# Substitutions in a minibinder against a bacterial flavodoxin-like protein

The target was a bacterial flavodoxin-like fold domain-containing protein.

Target sequence: MTTTIIYAHPYEKSFNHAILQRVEALLQAKGENYRVTDLCADGFNPVYSKEELALFSKGQSLDPLVQRYLQELQESRRLIFIFPIWWADMPAIVKGYLDKVLLKTVAYRENKVGLLEGLLNLDEALVISTSTAPTFYLKYFCGNTIGRAMLGHTLKGVGAKKRRWVNCGRANLVSDEKRQAFLDSLEKHI

Starting binder sequence: MTMTEIITRIQSKYGFSVAKTDEEREKIIDLLDDVADSSDDETDEVNEAFLEKVQELIDYFEELKQ

This is the structural model for those sequences.
Amino acid sequence: MTTTIIYAHPYEKSFNHAILQRVEALLQAKGENYRVTDLCADGFNPVYSKEELALFSKGQSLDPLVQRYLQELQESRRLIFIFPIWWADMPAIVKGYLDKVLLKTVAYRENKVGLLEGLLNLDEALVISTSTAPTFYLKYFCGNTIGRAMLGHTLKGVGAKKRRWVNCGRANLVSDEKRQAFLDSLEKHI
Amino acid sequence: MTMTEIITRIQSKYGFSVAKTDEEREKIIDLLDDVADSSDDETDEVNEAFLEKVQELIDYFEELKQ
Repeated sequence: MTTTIIYAHPYEKSFNHAILQRVEALLQAKGENYRVTDLCADGFNPVYSKEELALFSKGQSLDPLVQRYLQELQESRRLIFIFPIWWADMPAIVKGYLDKVLLKTVAYRENKVGLLEGLLNLDEALVISTSTAPTFYLKYFCGNTIGRAMLGHTLKGVGAKKRRWVNCGRANLVSDEKRQAFLDSLEKHI
Repeated sequence: MTMTEIITRIQSKYGFSVAKTDEEREKIIDLLDDVADSSDDETDEVNEAFLEKVQELIDYFEELKQ
């Protein structure tokens, strides 16, 4: 089984980086093949140009990073995202990954009524995130954007069979013990 | 009734003003996150685990009102 981790945080000393290290350790302990795609370190550009957009429906990209990301995604059986929640949603660079990598005819196709049919062979898509807001606030007062839009529409639409969201709420305010407990709890998801 | 409707009604009835201390606010937030962890991320199905956590939250709010 090959797992692709999409990591999106510019700051190495962040709690998101600690989450990445924990997930890597768990996968290594299980002897699972995995790769880490660090969008910030790669300098990934989330913004479409006119030329890039013209190729979208053909399943093509001018960006070598997009070409590599899509090939790696096609080889993957599990997809794990690690990112902070910004403004009750994913950061722009993660949205850019979804916008530019999930190319038509390669990741999905549309049926006659415009609904998505997934072409990827993902057994699972897992989002592990951190937020200043509590998790209940994101789910019940901010529209559950990760659960309903990112996972329930987009990742389902490209073929992810199981979809889960795990969030560490109030990550900047909770004790070191509570942050460690969150890291320990990741074993049941990995 | 959906999980979203249940939680929205509880928050409308109690809000955060019931808690008088930071410790009480922390407990409410922990209970609300337990409820969120019991909910299905993609469906609004009500199940026994979710209802147990909702009841625990309601019980704590009622304690604070006294």

All structures and outcomes described here were computed from predicted interfaces, not measured.

Round 1. Tyrosine in place of the binder's Phe16, with lysine in place of Ala36, was predicted to be harmful. Phe16, in a loop, had packed against the target's Phe136. Ala36, in helix 2, had nestled against target residues Thr135, Phe136 and Lys139, hydrogen bonding to the last through its backbone. The variant could not be placed reliably. A long, positive side chain may fit poorly beside Lys139, though either substitution could have been responsible.

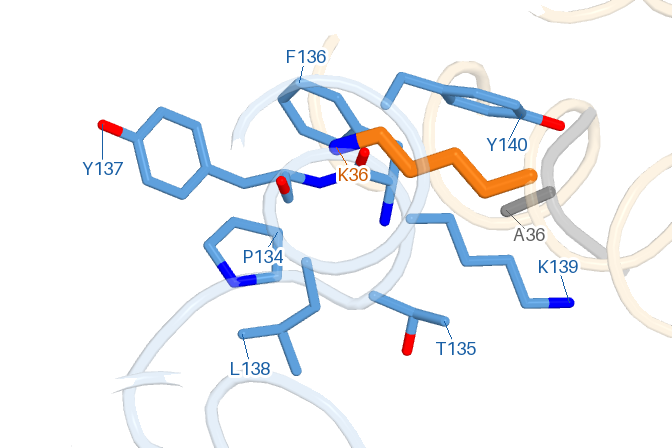
Lysine in place of Ala36, overlaid on the earlier pose near Thr135, Phe136 and Lys139, with the old side chain gray, the new one orange and target residues blue. Each close-up shows one of several predicted models, with close polar atoms joined by dashes; the text goes by what most predictions agree on, which may be fewer bonds.

Round 2. Proline in place of the binder's loop residue Asp40 was inferior by the score. The aspartate had made no lasting target contact, so no lost interaction explained the result. The variant's position was uncertain, perhaps because proline restricted the loop's backbone.

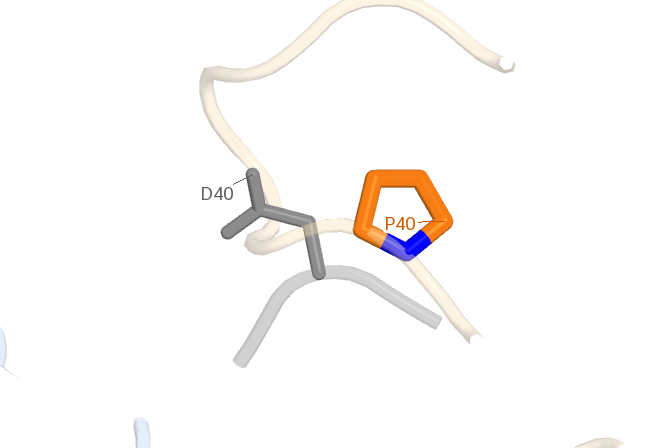
Proline in place of Asp40, with no target residue near enough to draw.

Round 3. Aspartate in place of Leu32 and glycine in place of Ser39 were predicted to destabilize the complex. Leu32, in helix 2, had lain against the target's Phe136, while the loop residue Ser39 had hydrogen bonded to the target's Tyr140. No dependable arrangement emerged. A carboxylate is a poor partner for an aromatic face, and glycine has no hydroxyl, so both were plausible causes.

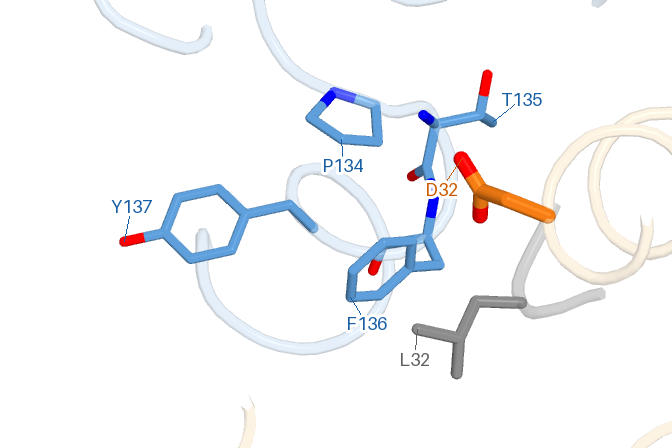
Aspartate in place of Leu32, overlaid on the earlier pose near the target's Phe136.

Round 4. With aspartate in place of Gln11 and glutamine in place of Glu42, the binder was less likely to bind, by the model. Gln11, in helix 1, had rested on the target's Phe141, and Glu42, in the loop after helix 2, had formed a salt bridge with the target's Arg163. Neutral glutamine cannot keep that charge pairing, but the variant's unresolved placement left the cause open.

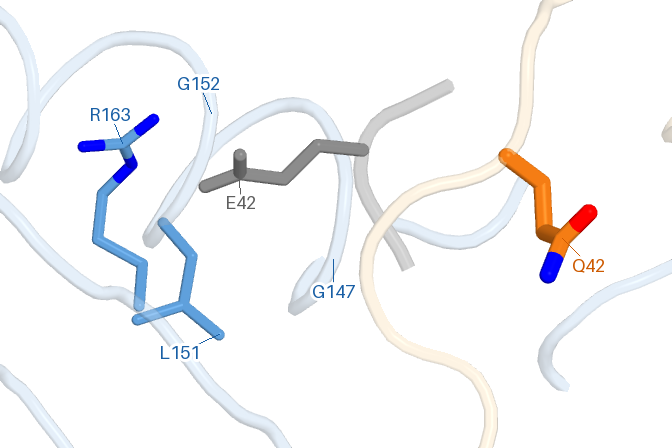
Glutamine in place of Glu42, overlaid on the earlier pose near the target's Leu151 and Arg163.

Round 5. Valine in place of Ile7, together with histidine in place of Glu42, was predicted to be harmful. Ile7, in helix 1, had packed on the target's Tyr140. Valine has less reach, and histidine lacks the negative charge that paired with the target's Arg163. Either might explain why the model found no convincing fit.

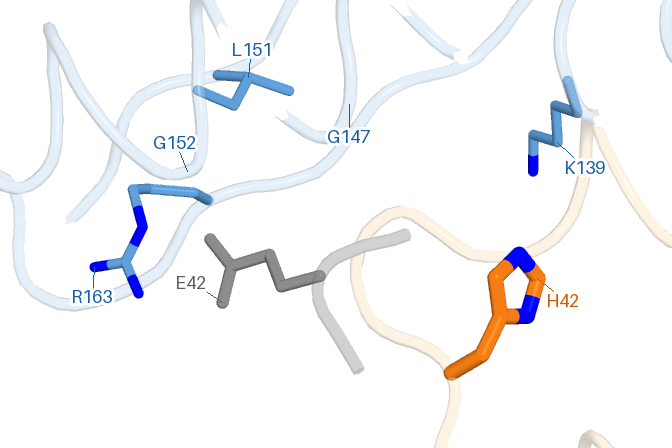
Histidine in place of Glu42, overlaid on the earlier pose near the target's Leu151 and Arg163.

Round 6. Aspartate in place of Val35 and glutamine in place of Glu42 proved inferior by the score. Val35, in helix 2, had only grazed the target's Tyr140. The pair put a charge near that ring and removed the one facing the target's Arg163. The modelled complex was too uncertain to separate these effects.

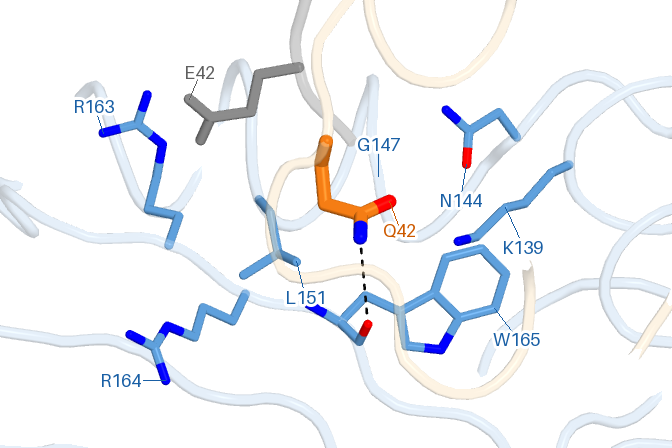
Glutamine in place of Glu42, shown with the target's Leu151, Arg163 and Trp165.

Round 7. Aspartate in place of Thr4 was predicted to destabilize the complex. This helix 1 threonine had just brushed the target's Tyr140 and Arg148. An acid might have suited the arginine, yet the variant had no reliable placement, and such faint contacts did not explain why.

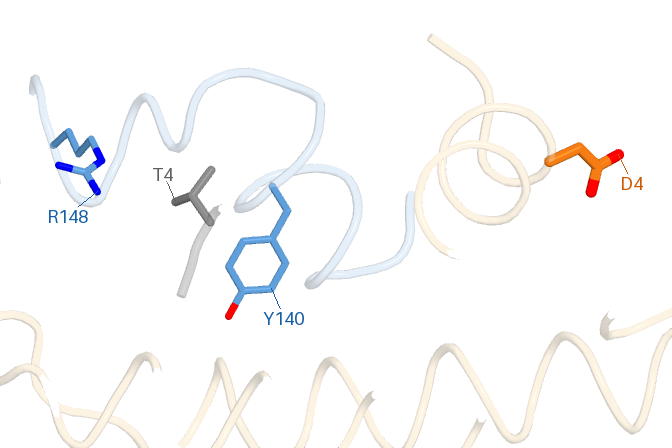
Aspartate in place of Thr4, overlaid on the earlier pose near the target's Tyr140 and Arg148.

Round 8. Glutamate in place of Asp33, with arginine in place of Glu42, left the binder less likely to bind, by the model. Asp33, in helix 2, had hydrogen bonded to the backbone of the target's Thr135 and Phe136, an interaction sensitive to side-chain length. Arginine at 42 could also have repelled the target's Arg163. With no trustworthy structure, both explanations remained inferences.

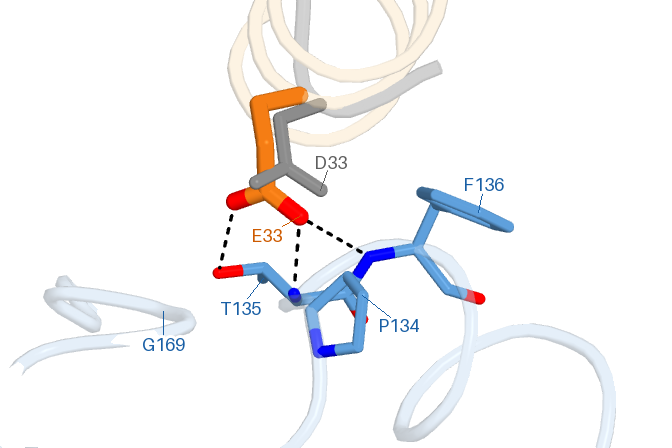
Glutamate in place of Asp33, shown with the target's Pro134, Thr135 and Phe136.

Round 9. Valine in place of Ile29 was predicted to be harmless, but no better. The shorter helix 2 side chain kept its packing on the target's Pro134 and Arg170 and lost Phe136, while the binder's Ile7 gained contact with the target's Phe141. This position apparently tolerated a smaller hydrophobic residue. The starting design remained the incumbent.

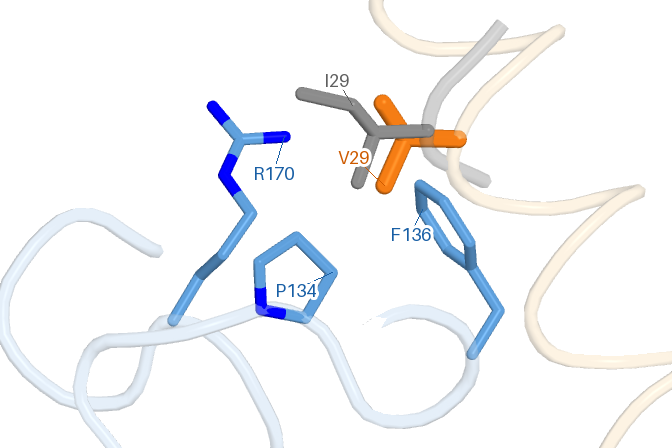
Valine in place of Ile29, shown with the target's Pro134, Phe136 and Arg170.

Round 10. Tyrosine in place of the loop residue Asp41 was predicted to be harmful. The aspartate had formed a salt bridge with the target's Lys139, and the variant could not be positioned with confidence. The bulky ring may have been hard to accommodate where the acid had sat.

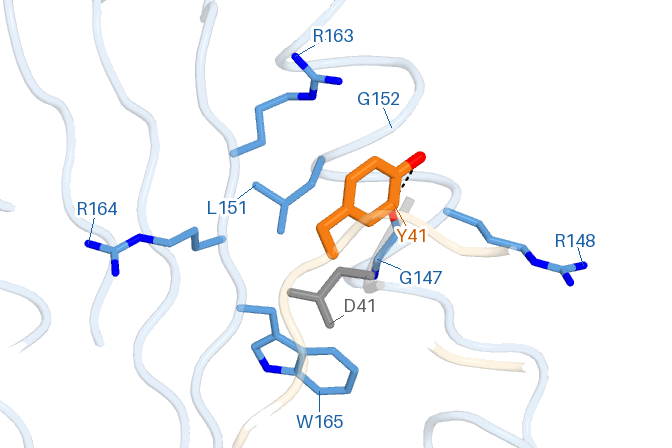
Tyrosine in place of Asp41, shown with the target's Leu151, Arg164 and Trp165.

Round 11. Glutamine in place of Met3 was far superior by the score and gave a new incumbent. The helix 1 methionine had made no consistent contact, whereas glutamine both packed on the target's Tyr140 and hydrogen bonded to it. Its amide probably suited a ring bearing a polar hydroxyl. Elsewhere, the binder's Ile7 and Val35 gained packing on the target's Phe141 and Tyr140, respectively, and its Asp30 paired with the target's Arg170. Binder residues Gln11 and Asp44 lost their respective contacts with the target's Phe141 and Arg148.

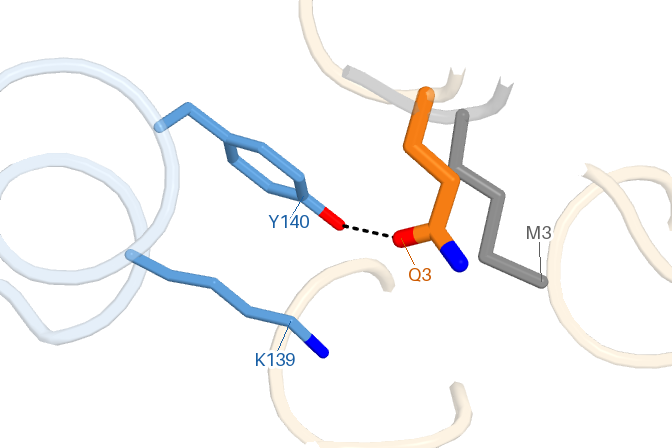
Glutamine in place of Met3, shown with the target's Lys139 and Tyr140.

Round 12. Tyrosine in place of Ser39 and glutamine in place of Asp40 were predicted to be very harmful. In the incumbent, both loop residues had hydrogen bonded to the target's Lys139, Asp40 through its backbone. The variant's placement was doubtful. Larger side chains may have crowded the loop, though neither was tested alone.

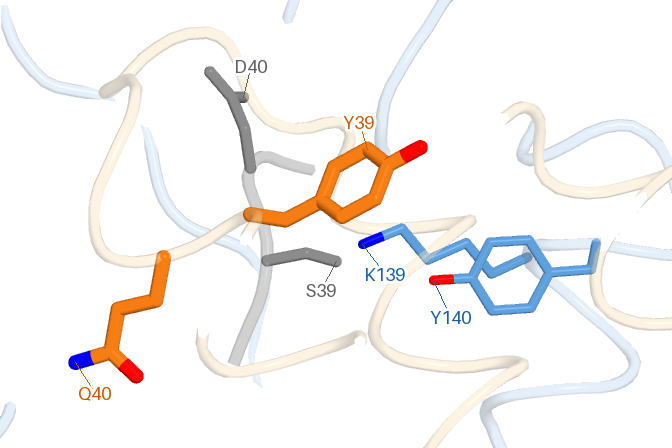
Tyrosine in place of Ser39 and glutamine in place of Asp40, overlaid on the earlier pose near the target's Lys139 and Tyr140.

Round 13. Serine in place of Thr21, with proline in place of Asp41, was predicted to stabilize the complex, and both joined the incumbent. Loop position 21 had no steady contact before or after. At 41, proline gave up the salt bridge to the target's Lys139 and a hydrogen bond to the backbone of Trp165. It kept the backbone hydrogen bond to Asn144 and the packing on Trp165, and added packing on Leu151 and Arg164. The binder's Ser39 and Asp40 also released the target's Lys139. A compact, nonpolar ring may have fitted where tyrosine had not, although a contribution from serine could not be excluded.

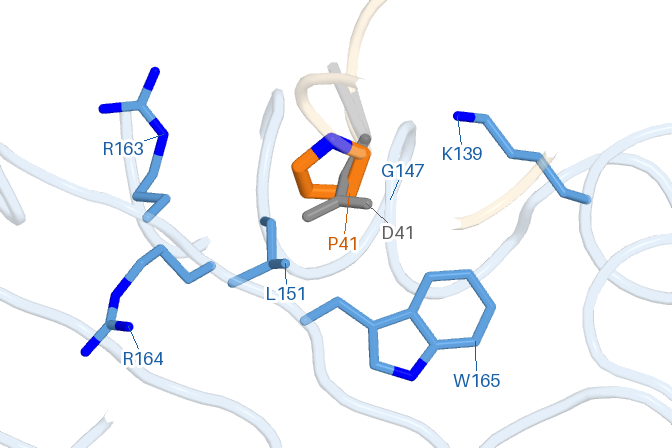
Proline in place of Asp41, shown with the target's Leu151, Arg164 and Trp165.

Round 14. With serine in place of Ala36 and histidine in place of Glu42, the binder was much less likely to bind, by the model. Serine kept alanine's contacts and added packing on the target's Tyr140. Glu42 had packed on the target's Leu151, Gly152 and Arg163 besides forming its salt bridge, but histidine only skimmed Gly147, Gly152 and Arg163. That loss seemed the likelier cause, though serine's hydroxyl may also have been unwelcome among aromatic rings.

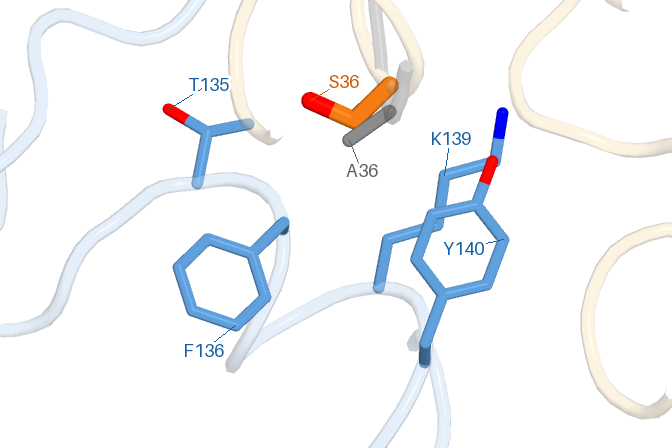
Serine in place of Ala36, shown with the target's Thr135, Phe136, Lys139 and Tyr140.

Round 15. Methionine in place of Gln11 and aspartate in place of Glu26 were predicted to be helpful, and both were carried forward. Neither residue at 11 held a target contact. In helix 2, the shorter acid preserved the salt bridge with the target's Arg170, and the binder's Ala36 gained packing on the target's Tyr140. These modest differences did not clearly explain the gain or assign it to either substitution.

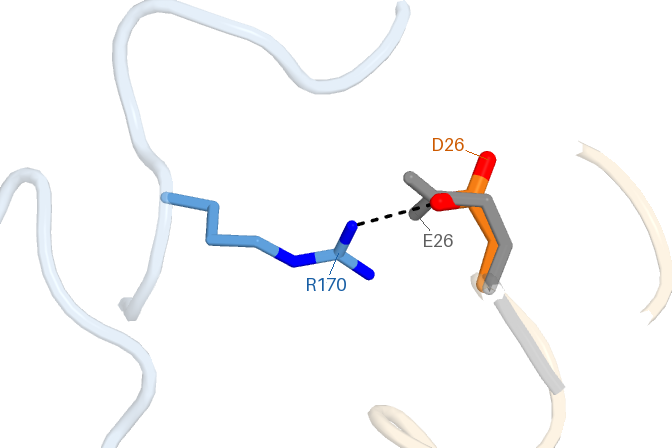
Aspartate in place of Glu26, shown with the target's Arg170.

Round 16. Valine in place of Gln3 and leucine in place of Ile7 were far inferior by the score. Valine still packed on the target's Tyr140 but lost the hydrogen bond, while leucine kept Tyr140 and lost Phe141. The binder's Ser39 gained hydrogen bonds to the target's Lys139 and Tyr140, but its Ala36 left Tyr140, and its Pro41 traded the target's Asn144 and Leu151 for Lys139. Packing on Tyr140 alone was apparently not enough for this pair of positions.

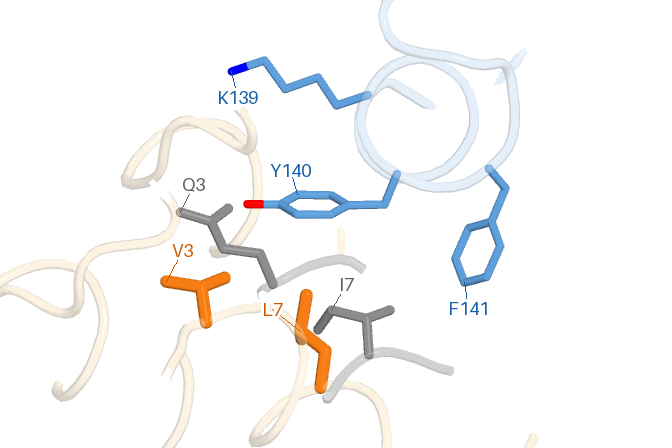
Valine in place of Gln3 and leucine in place of Ile7, shown with the target's Lys139, Tyr140 and Phe141.

The best design was the incumbent from round 15, carrying Gln3, Met11, Ser21, Asp26 and Pro41. It was far superior to the start by the score, with a confidently predicted interface.

Final binder sequence: MTQTEIITRIMSKYGFSVAKSDEERDKIIDLLDDVADSSDPETDEVNEAFLEKVQELIDYFEELKQ

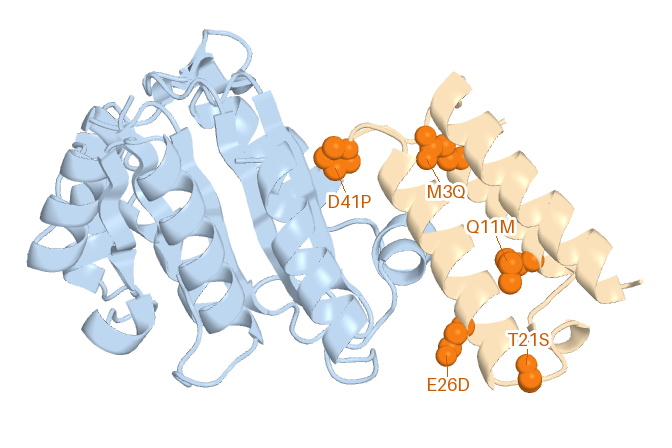
The final complex, with the target pale blue, the binder pale orange and side chains that differ from the start as orange spheres.

The predictions favored a binder that covered the target's aromatic residues and met its flanking positive charges with acids. On helix 1, they favored a hydrogen-bonding glutamine at 3 against the target's Tyr140, the clearest single gain, and isoleucine at 7 spanning Tyr140 and Phe141. The binder's Phe16, Leu32 and small Ala36 covered the target's Phe136, while isoleucine or valine at 29 served against Pro134 and Arg170. Acids at binder positions 26 and 30 met the target's Arg170, with 30 also reaching Lys178, and the binder's Asp33 held the backbone of the target's Thr135 and Phe136. In the following loop, the preferred design set proline at 41 against the target's Leu151, Arg164 and Trp165, and glutamate at 42 against Arg163.

Single substitutions argued against aspartate at binder position 4, proline at 40 and tyrosine at 41. Paired substitutions suggested, less firmly, avoiding new charges against the aromatic patch, enlarging residues 33, 36 or 39, or removing the acid at 42.